Side chains at the interface of a lysozyme minibinder

The target is a lysozyme from Acetobacteraceae: MRGRSFIERHEEQRGVSNHLHWPGGASGVTLGPGYDMRDRSQAEIEQKLRDVGINSNLASRVAAGGGLRGDAARRFTEDNRNLITLTGDQQRRLLEVNLPSYEAIVRRGIHVYLTQDEFNALVSFVYNPGGGWQGVRAAINSSDKREAVRIIEEQVRSRGKVMPGLIRRRHDEAMLLLEGRY

The starting design is a minibinder of 93 residues: MKKLTEEEKKEFSALMEEAYEKLKEIAKKEFEGKISDEELEKLVDEVFSEYAEKLASIGVDDLEDEKDNEIGLPHSALQLLNFKFIQIFASLQ

The site on the target includes a glycine-rich loop around G25, a charged patch of D36, R38, D39 and R69, and a partly nonpolar surface around Y102, I105, P129 and W133. The binder meets it with three helices and a long loop. All structures and binding outcomes here come from computation, and none has been measured. Each mutant is made from the best design so far and compared with it, and its mutations are carried forward only if it ranks higher.

We begin with Y20F and E32S in binder helix 1. Y20 rests against target R38 and D39 and hydrogen-bonds to D39, while E32 only grazes target R108. As far as binding the target goes, the pair is predicted to be strongly detrimental. The mutant has no reliable placement on the target. Phenylalanine keeps the ring but lacks the hydroxyl, so the lost hydrogen bond is a plausible cause, though E32S may contribute.

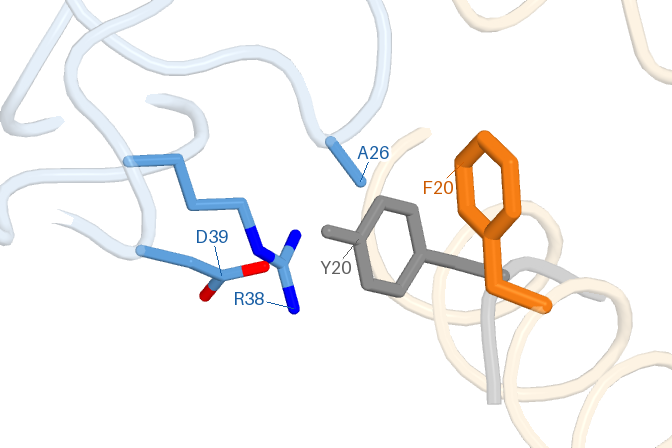
Y20F, overlaid on the earlier design's pose, with the old side chain gray, the new one orange and target A26, R38 and D39 blue. Each close-up shows one of several predicted models, with close polar atoms joined by dashes; the discussion ignores those that don't recur across predictions.

The binder is next changed by Q93H at its C-terminus, where the glutamine lies against target S101 and A104. What follows for predicted binding is impairment. The complex is too uncertain to show new contacts, but a rigid imidazole ring may fit this spot less well than a flexible amide.

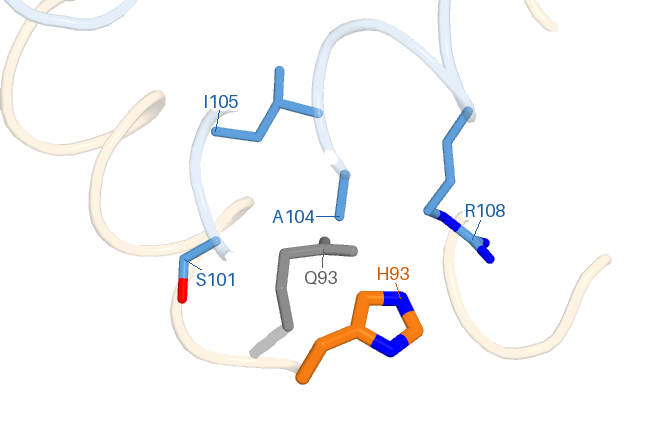
Q93H, overlaid on the earlier pose, near target S101, A104, I105 and R108.

Q93D replaces the same glutamine and comes with F85V in helix 3, where F85 brushes target Q134. The effect on computed binding, judged against the best design so far, is a reduction. No dependable pose emerges. Aspartate is shorter and charged, and valine is smaller than phenylalanine and less suited to a helix, so either could be responsible.

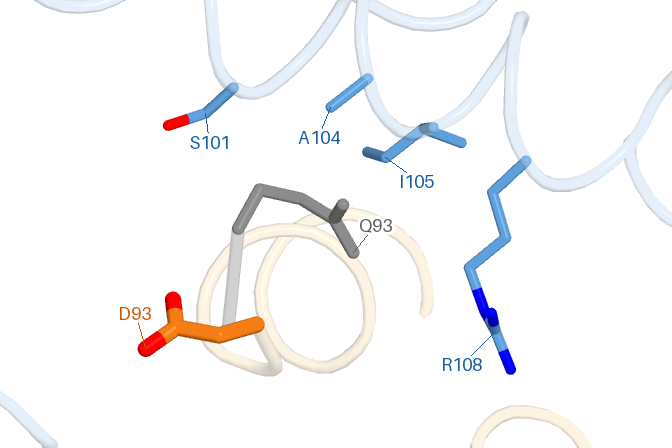
Q93D beside target S101, A104, I105 and R108.

Now consider I86Q with Q93N. I86, in helix 3, nestles among target Y102, P129 and W133, and Q93 again starts from its contact with target S101 and A104. The modelled outcome is a large loss of binding to the target, with no trustworthy structure to inspect. A polar amide probably pays heavily for leaving water to sit among these rings, although the shortening at position 93 cannot be separated from it.

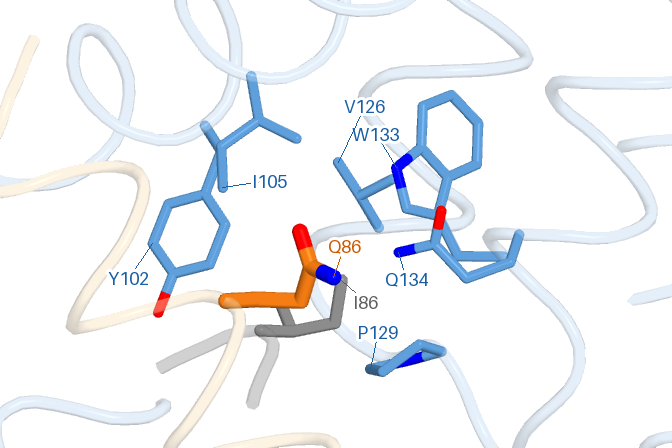
I86Q, overlaid on the earlier pose, among target residues including Y102, P129 and W133.

A90S adds a hydroxyl to a helix 3 alanine that touches target Y102 and shares a backbone hydrogen bond with target S101. With this mutation, the predicted affinity for the target falls sharply. The serine's contacts cannot be assigned. A reasonable inference is that the space beside target Y102 suits a plain methyl group, and serine also supports a helix less well.

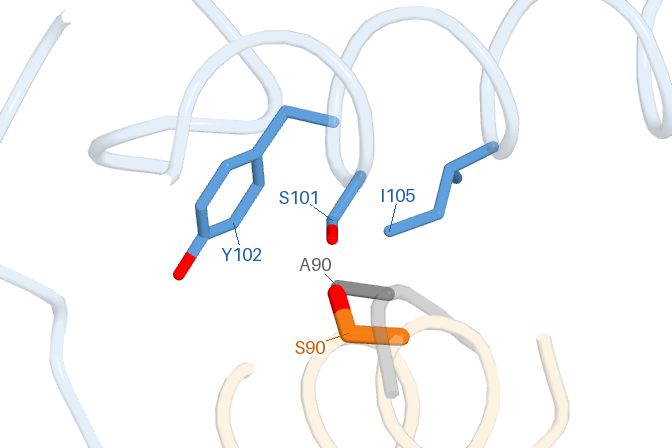
A90S beside target S101, Y102 and I105.

S13H enlarges a helix 1 serine that only just reaches target G25. As far as binding goes, the mutation is predicted to be neutral. The histidine lies against target W22 and G24 and hydrogen-bonds to the backbone of G25. Binder Y20, E66 and K84 also gain contacts with target A26, R159 and S27, respectively. The added contacts bring no clear benefit, perhaps because ordering the ring and stripping away its water cost as much as they return. The serine stays.

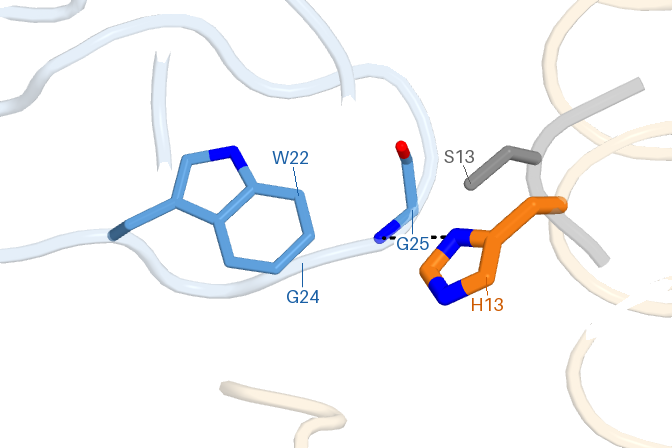
S13H beside target W22, G24 and G25.

The binder is now changed by I71K, at a position in its long loop that has no lasting contact with the target. What follows for computed binding is severe impairment, and the binder's placement becomes uncertain. The contacts do not explain this. Perhaps isoleucine helps shape the loop, or the added positive charge is unwelcome near target R159.

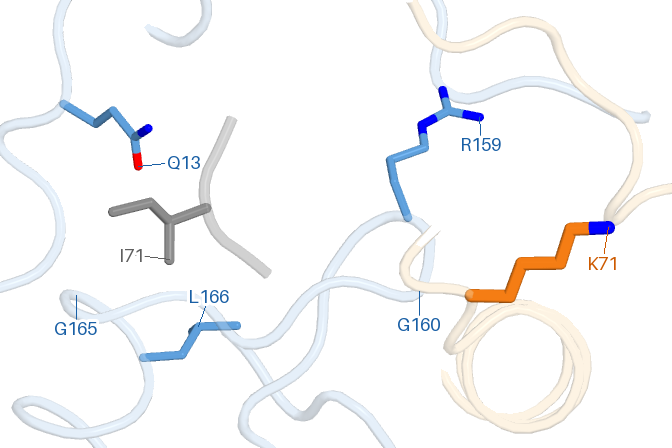
I71K, overlaid on the earlier pose, near target Q13, R159, G160, G165 and L166.

M16S and F31K both alter helix 1. M16 covers target G25 and A26, and F31 hydrogen-bonds through its backbone to target R108. The predicted effect on binding, relative to the best design so far, is a reduction. Neither new side chain can be placed with confidence. Serine is probably too short to cover the glycine-rich loop, while lysine could keep the backbone bond but would bring a positive charge close to an arginine. The pair does not tell us which matters more.

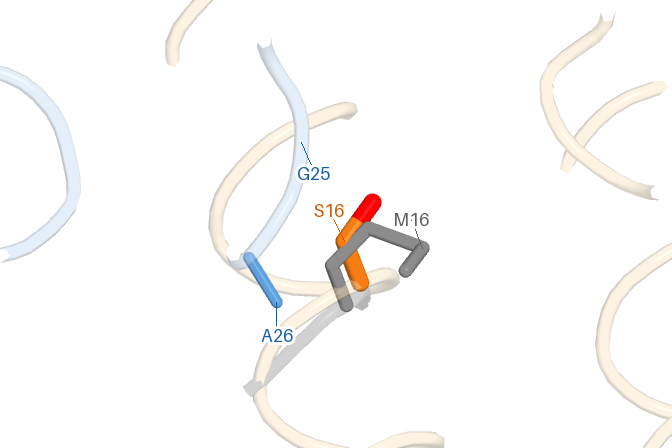
M16S beside target G25 and A26.

Next come G72Q in the long loop and F85N in helix 3. Both original residues make only glancing contact, G72 with target S158 and F85 with target Q134. The computed outcome is a large loss of binding, and the model settles on no convincing complex. Such light contacts hardly account for it. The cause may lie within the binder, where a long glutamine could crowd the loop or asparagine could unsettle the helix.

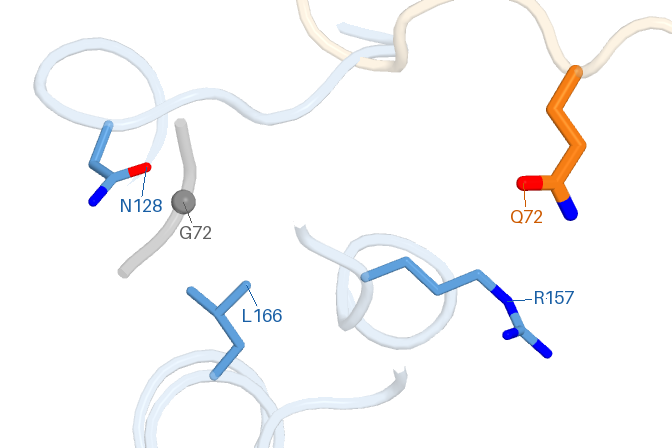
G72Q, overlaid on the earlier pose, near target N128, R157 and L166.

M16I revisits the methionine over target G25 and A26, this time alongside K84H. K84, in helix 3, hydrogen-bonds to target S27 and forms a salt bridge with target D36. With these mutations, the expected affinity falls steeply. There is no reliable pose from which to read new contacts. Histidine is shorter than lysine and mostly uncharged, so it may miss both partners, and branched isoleucine may follow the target loop less closely than flexible methionine.

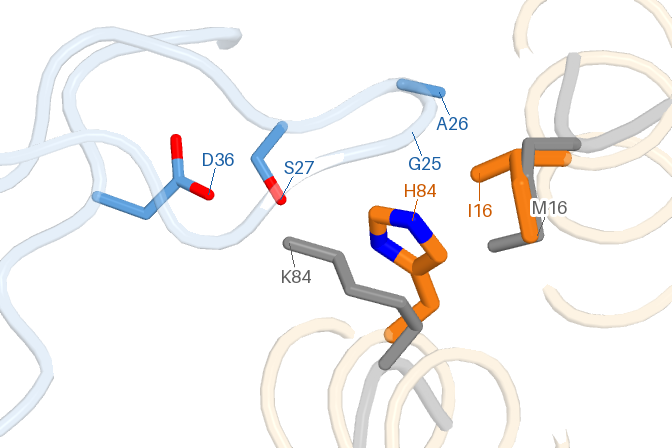
M16I and K84H, overlaid on the earlier pose, near target G25, A26, S27 and D36.

A90G removes the methyl group that sits against target Y102. For binding to the target, this is predicted to be highly detrimental, and again the complex is poorly defined. Glycine still has the backbone atoms to bond with target S101, so lost packing and a floppier helix are likelier causes. Taken with A90S, this suggests that the position needs a small, nonpolar side chain that favors a helix.

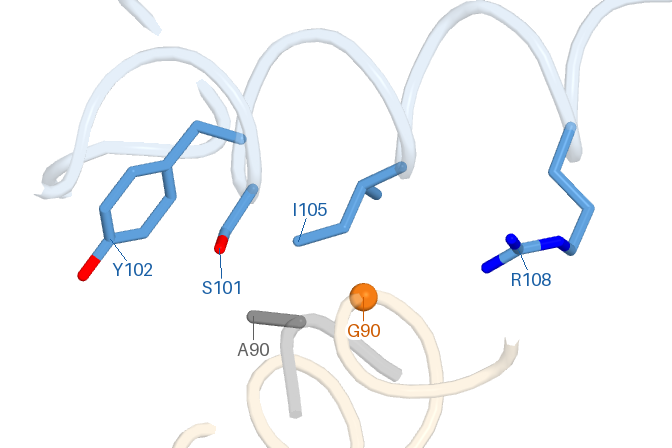
A90G beside target S101, Y102, I105 and R108.

The binder is then changed by E41D, which shortens a helix 2 glutamate that has no persistent partner on the target. What follows for predicted binding is enhancement, and this mutant replaces the start as the best design so far. D41 forms a salt bridge with target R137. Elsewhere, binder D68 gains a salt bridge with target R81, and binder L73 loses its contact with target P23. Since the charge is unchanged, the gain probably comes from geometry: the shorter side chain has fewer conformations and may hold its carboxylate where the arginine can meet it.

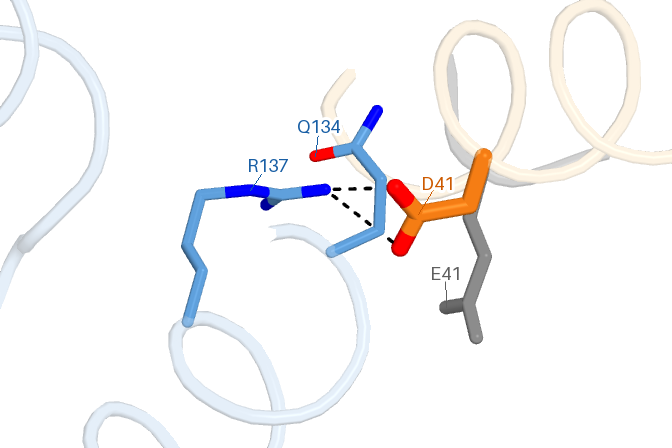
E41D beside target Q134 and R137.

With D41 in place, we turn to V44I and Q93V. V44, in helix 2, skims target Q134, and Q93 lies against target S101 and A104. Their effect on modelled binding, compared with the best design so far, is a reduction. I44 now presses on target Q134, and V93 keeps both of the glutamine's neighbors. Binder E17 and I71 gain packing with target R69 and L166, respectively, and binder E70 gains a backbone hydrogen bond to target S158. These contacts do not explain the decline. Every mutant that replaces Q93 has ranked lower, which hints that glutamine suits the terminus, though only Q93H tests this alone.

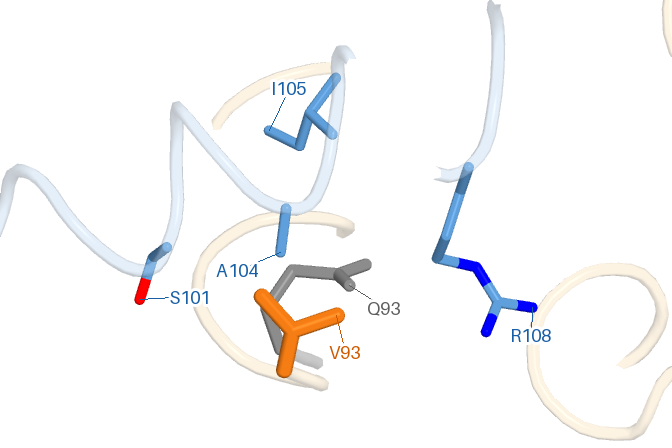
Q93V beside target S101, A104, I105 and R108.

F12M and F89L exchange two aromatic rings for more flexible nonpolar side chains. In the best design so far, F12 of helix 1 lies over target G24 and G25, and F89 of helix 3 leans on target I105. The predicted outcome is a gain in binding, and both mutations are carried forward with D41. L89 keeps the contact with target I105, whereas M12 makes no consistent contact. Binder M16 loses touch with target A26, and the bridge from binder D68 to target R81 disappears. The design thus ranks higher despite losing contacts. Leucine may fit more comfortably, or removing the ring at position 12 may relieve crowding, but neither mutation can be credited alone.

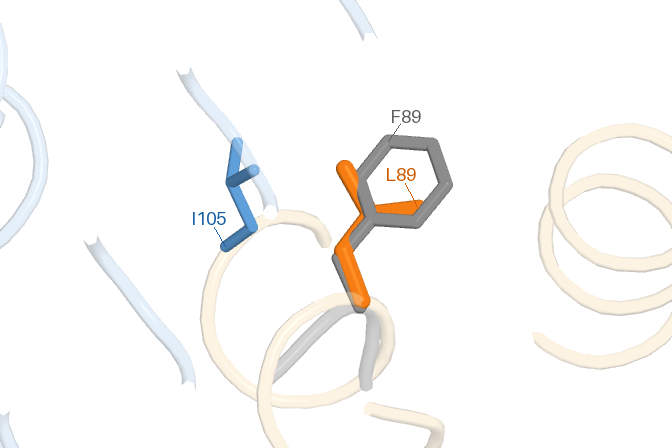
F89L beside target I105.

E17K reverses a charge in helix 1, and F83W enlarges a ring in helix 3. E17 forms salt bridges with target R38 and R69 and touches target A26, while F83 sits loosely by target P23 and P129. With this pair, the computed affinity falls. W83 settles against both prolines, but K17 finds no steady partner and the binder shifts on the target. Binder E21 and K24 lose their salt bridges to target R38 and D39, respectively, and binder Y20 leaves target A26. Repulsion between the lysine and the two arginines is a likely cause, although the bulkier tryptophan could also move the binder.

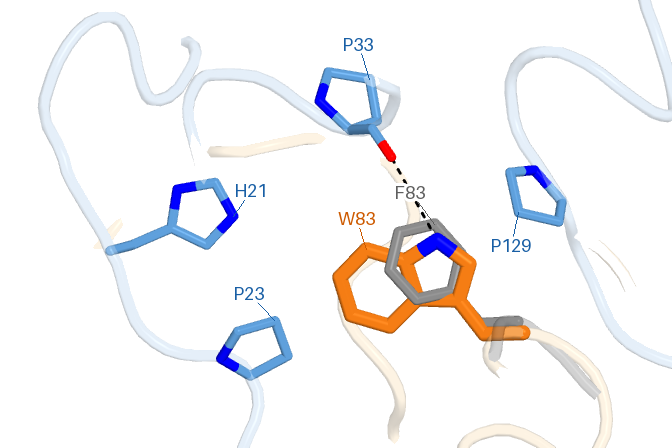
F83W beside target H21, P23, P33 and P129.

Another mutant combines E70G with N82Q. E70, in the long loop, makes faint contact with target V16 and R159. N82, in helix 3, rests on target G131 and hydrogen-bonds to the backbone of target G132. As far as binding the target goes, the pair is predicted to be neutral, and it is not kept. G70 grazes target R14 and V16, and Q82 stays against target G131 without the hydrogen bond. That bond and the glutamate side chain may both matter little, or the two effects may cancel.

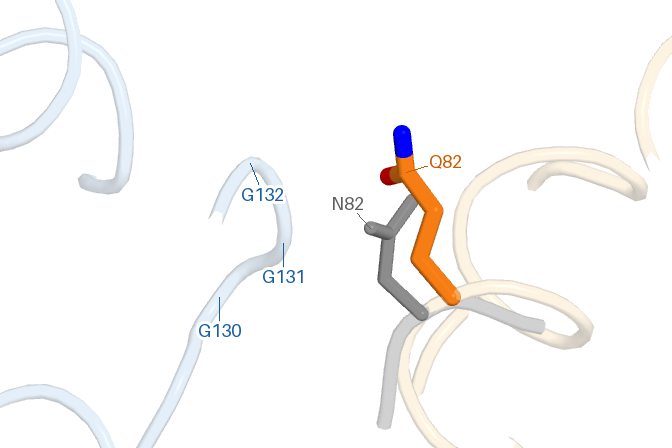
N82Q beside target G130, G131 and G132.

The binder is also changed by G72S and K84Q. In the best design so far, G72 of the long loop lightly touches target R159, while K84 lies against target S27, hydrogen-bonds to it and forms a salt bridge with target D36. What follows for modelled binding is enhancement, and both mutations are kept. Q84 retains the hydrogen bond to target S27 without the salt bridge, S72 brushes target R14 and S158, and binder Q87 gains a hydrogen bond to target Y102. Position 84 therefore appears not to need a positive charge. Glutamine may be cheaper to bury than lysine while reaching the serine more easily than histidine. A small serine at 72 might also steady the loop where glutamine would crowd it, so the credit remains with the pair.

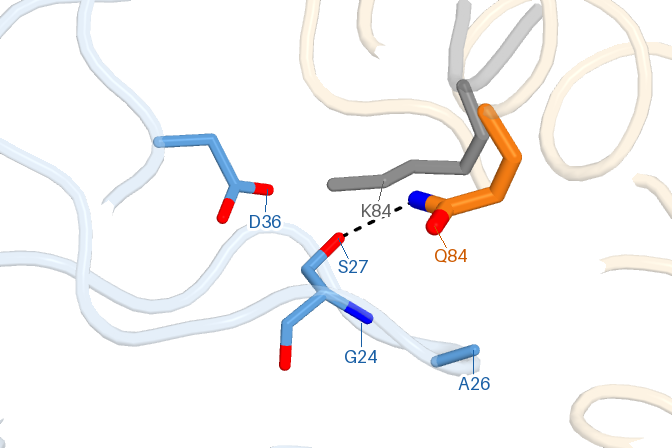
K84Q beside target G24, A26, S27 and D36.

The best design overall carries F12M, E41D, G72S, K84Q and F89L. Its predicted binding ranks far above that of the start, and its interface is modelled with confidence. Its sequence is: MKKLTEEEKKEMSALMEEAYEKLKEIAKKEFEGKISDEELDKLVDEVFSEYAEKLASIGVDDLEDEKDNEISLPHSALQLLNFQFIQILASLQ

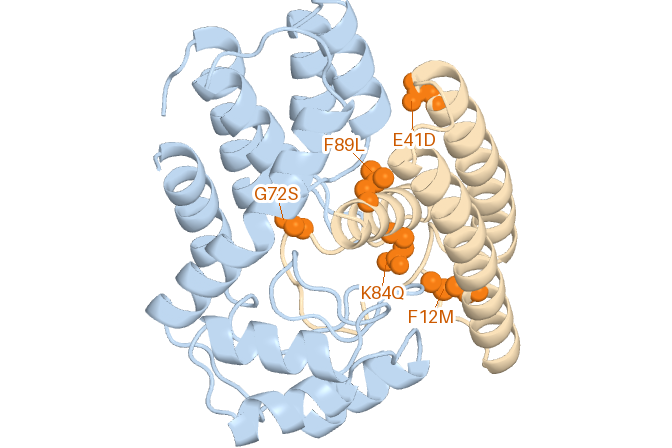
The whole final complex, with the target pale blue, the binder pale orange and the side chains that differ from the start as orange spheres.

What, then, does this target want from a binder? Along helix 3, the predictions favor compact nonpolar side chains: isoleucine at 86 among target Y102, P129 and W133, alanine at 90 against target Y102, and a residue such as leucine at 89 against target I105. Around these they favor neutral amides, with Q84 bonding to target S27, Q87 to target Y102, and Q93 resting on target S101 and A104.

On helix 1, the favored designs keep methionine at 16 over target G25 and tyrosine at 20 bonded to target D39. They also meet the target's arginines with acids: E17 pairs with target R38 and R69, E21 with target R38, and E30 with target R108. On helix 2, D37 and D41 pair with target R137, and the preference for aspartate over glutamate at 41 is the one gain traced to a single mutation.

The predictions argue most directly against serine or glycine at 90, histidine at 93 and lysine at 71, even though I71 has no steady target contact in the starting design. Less certainly, because the mutations came in pairs, they argue against a polar residue at 86, a positive charge at 17, removing the hydroxyl of Y20, and replacing M16 or F85. Overall, they favor side chains of suitable length and polarity over those that merely add contacts.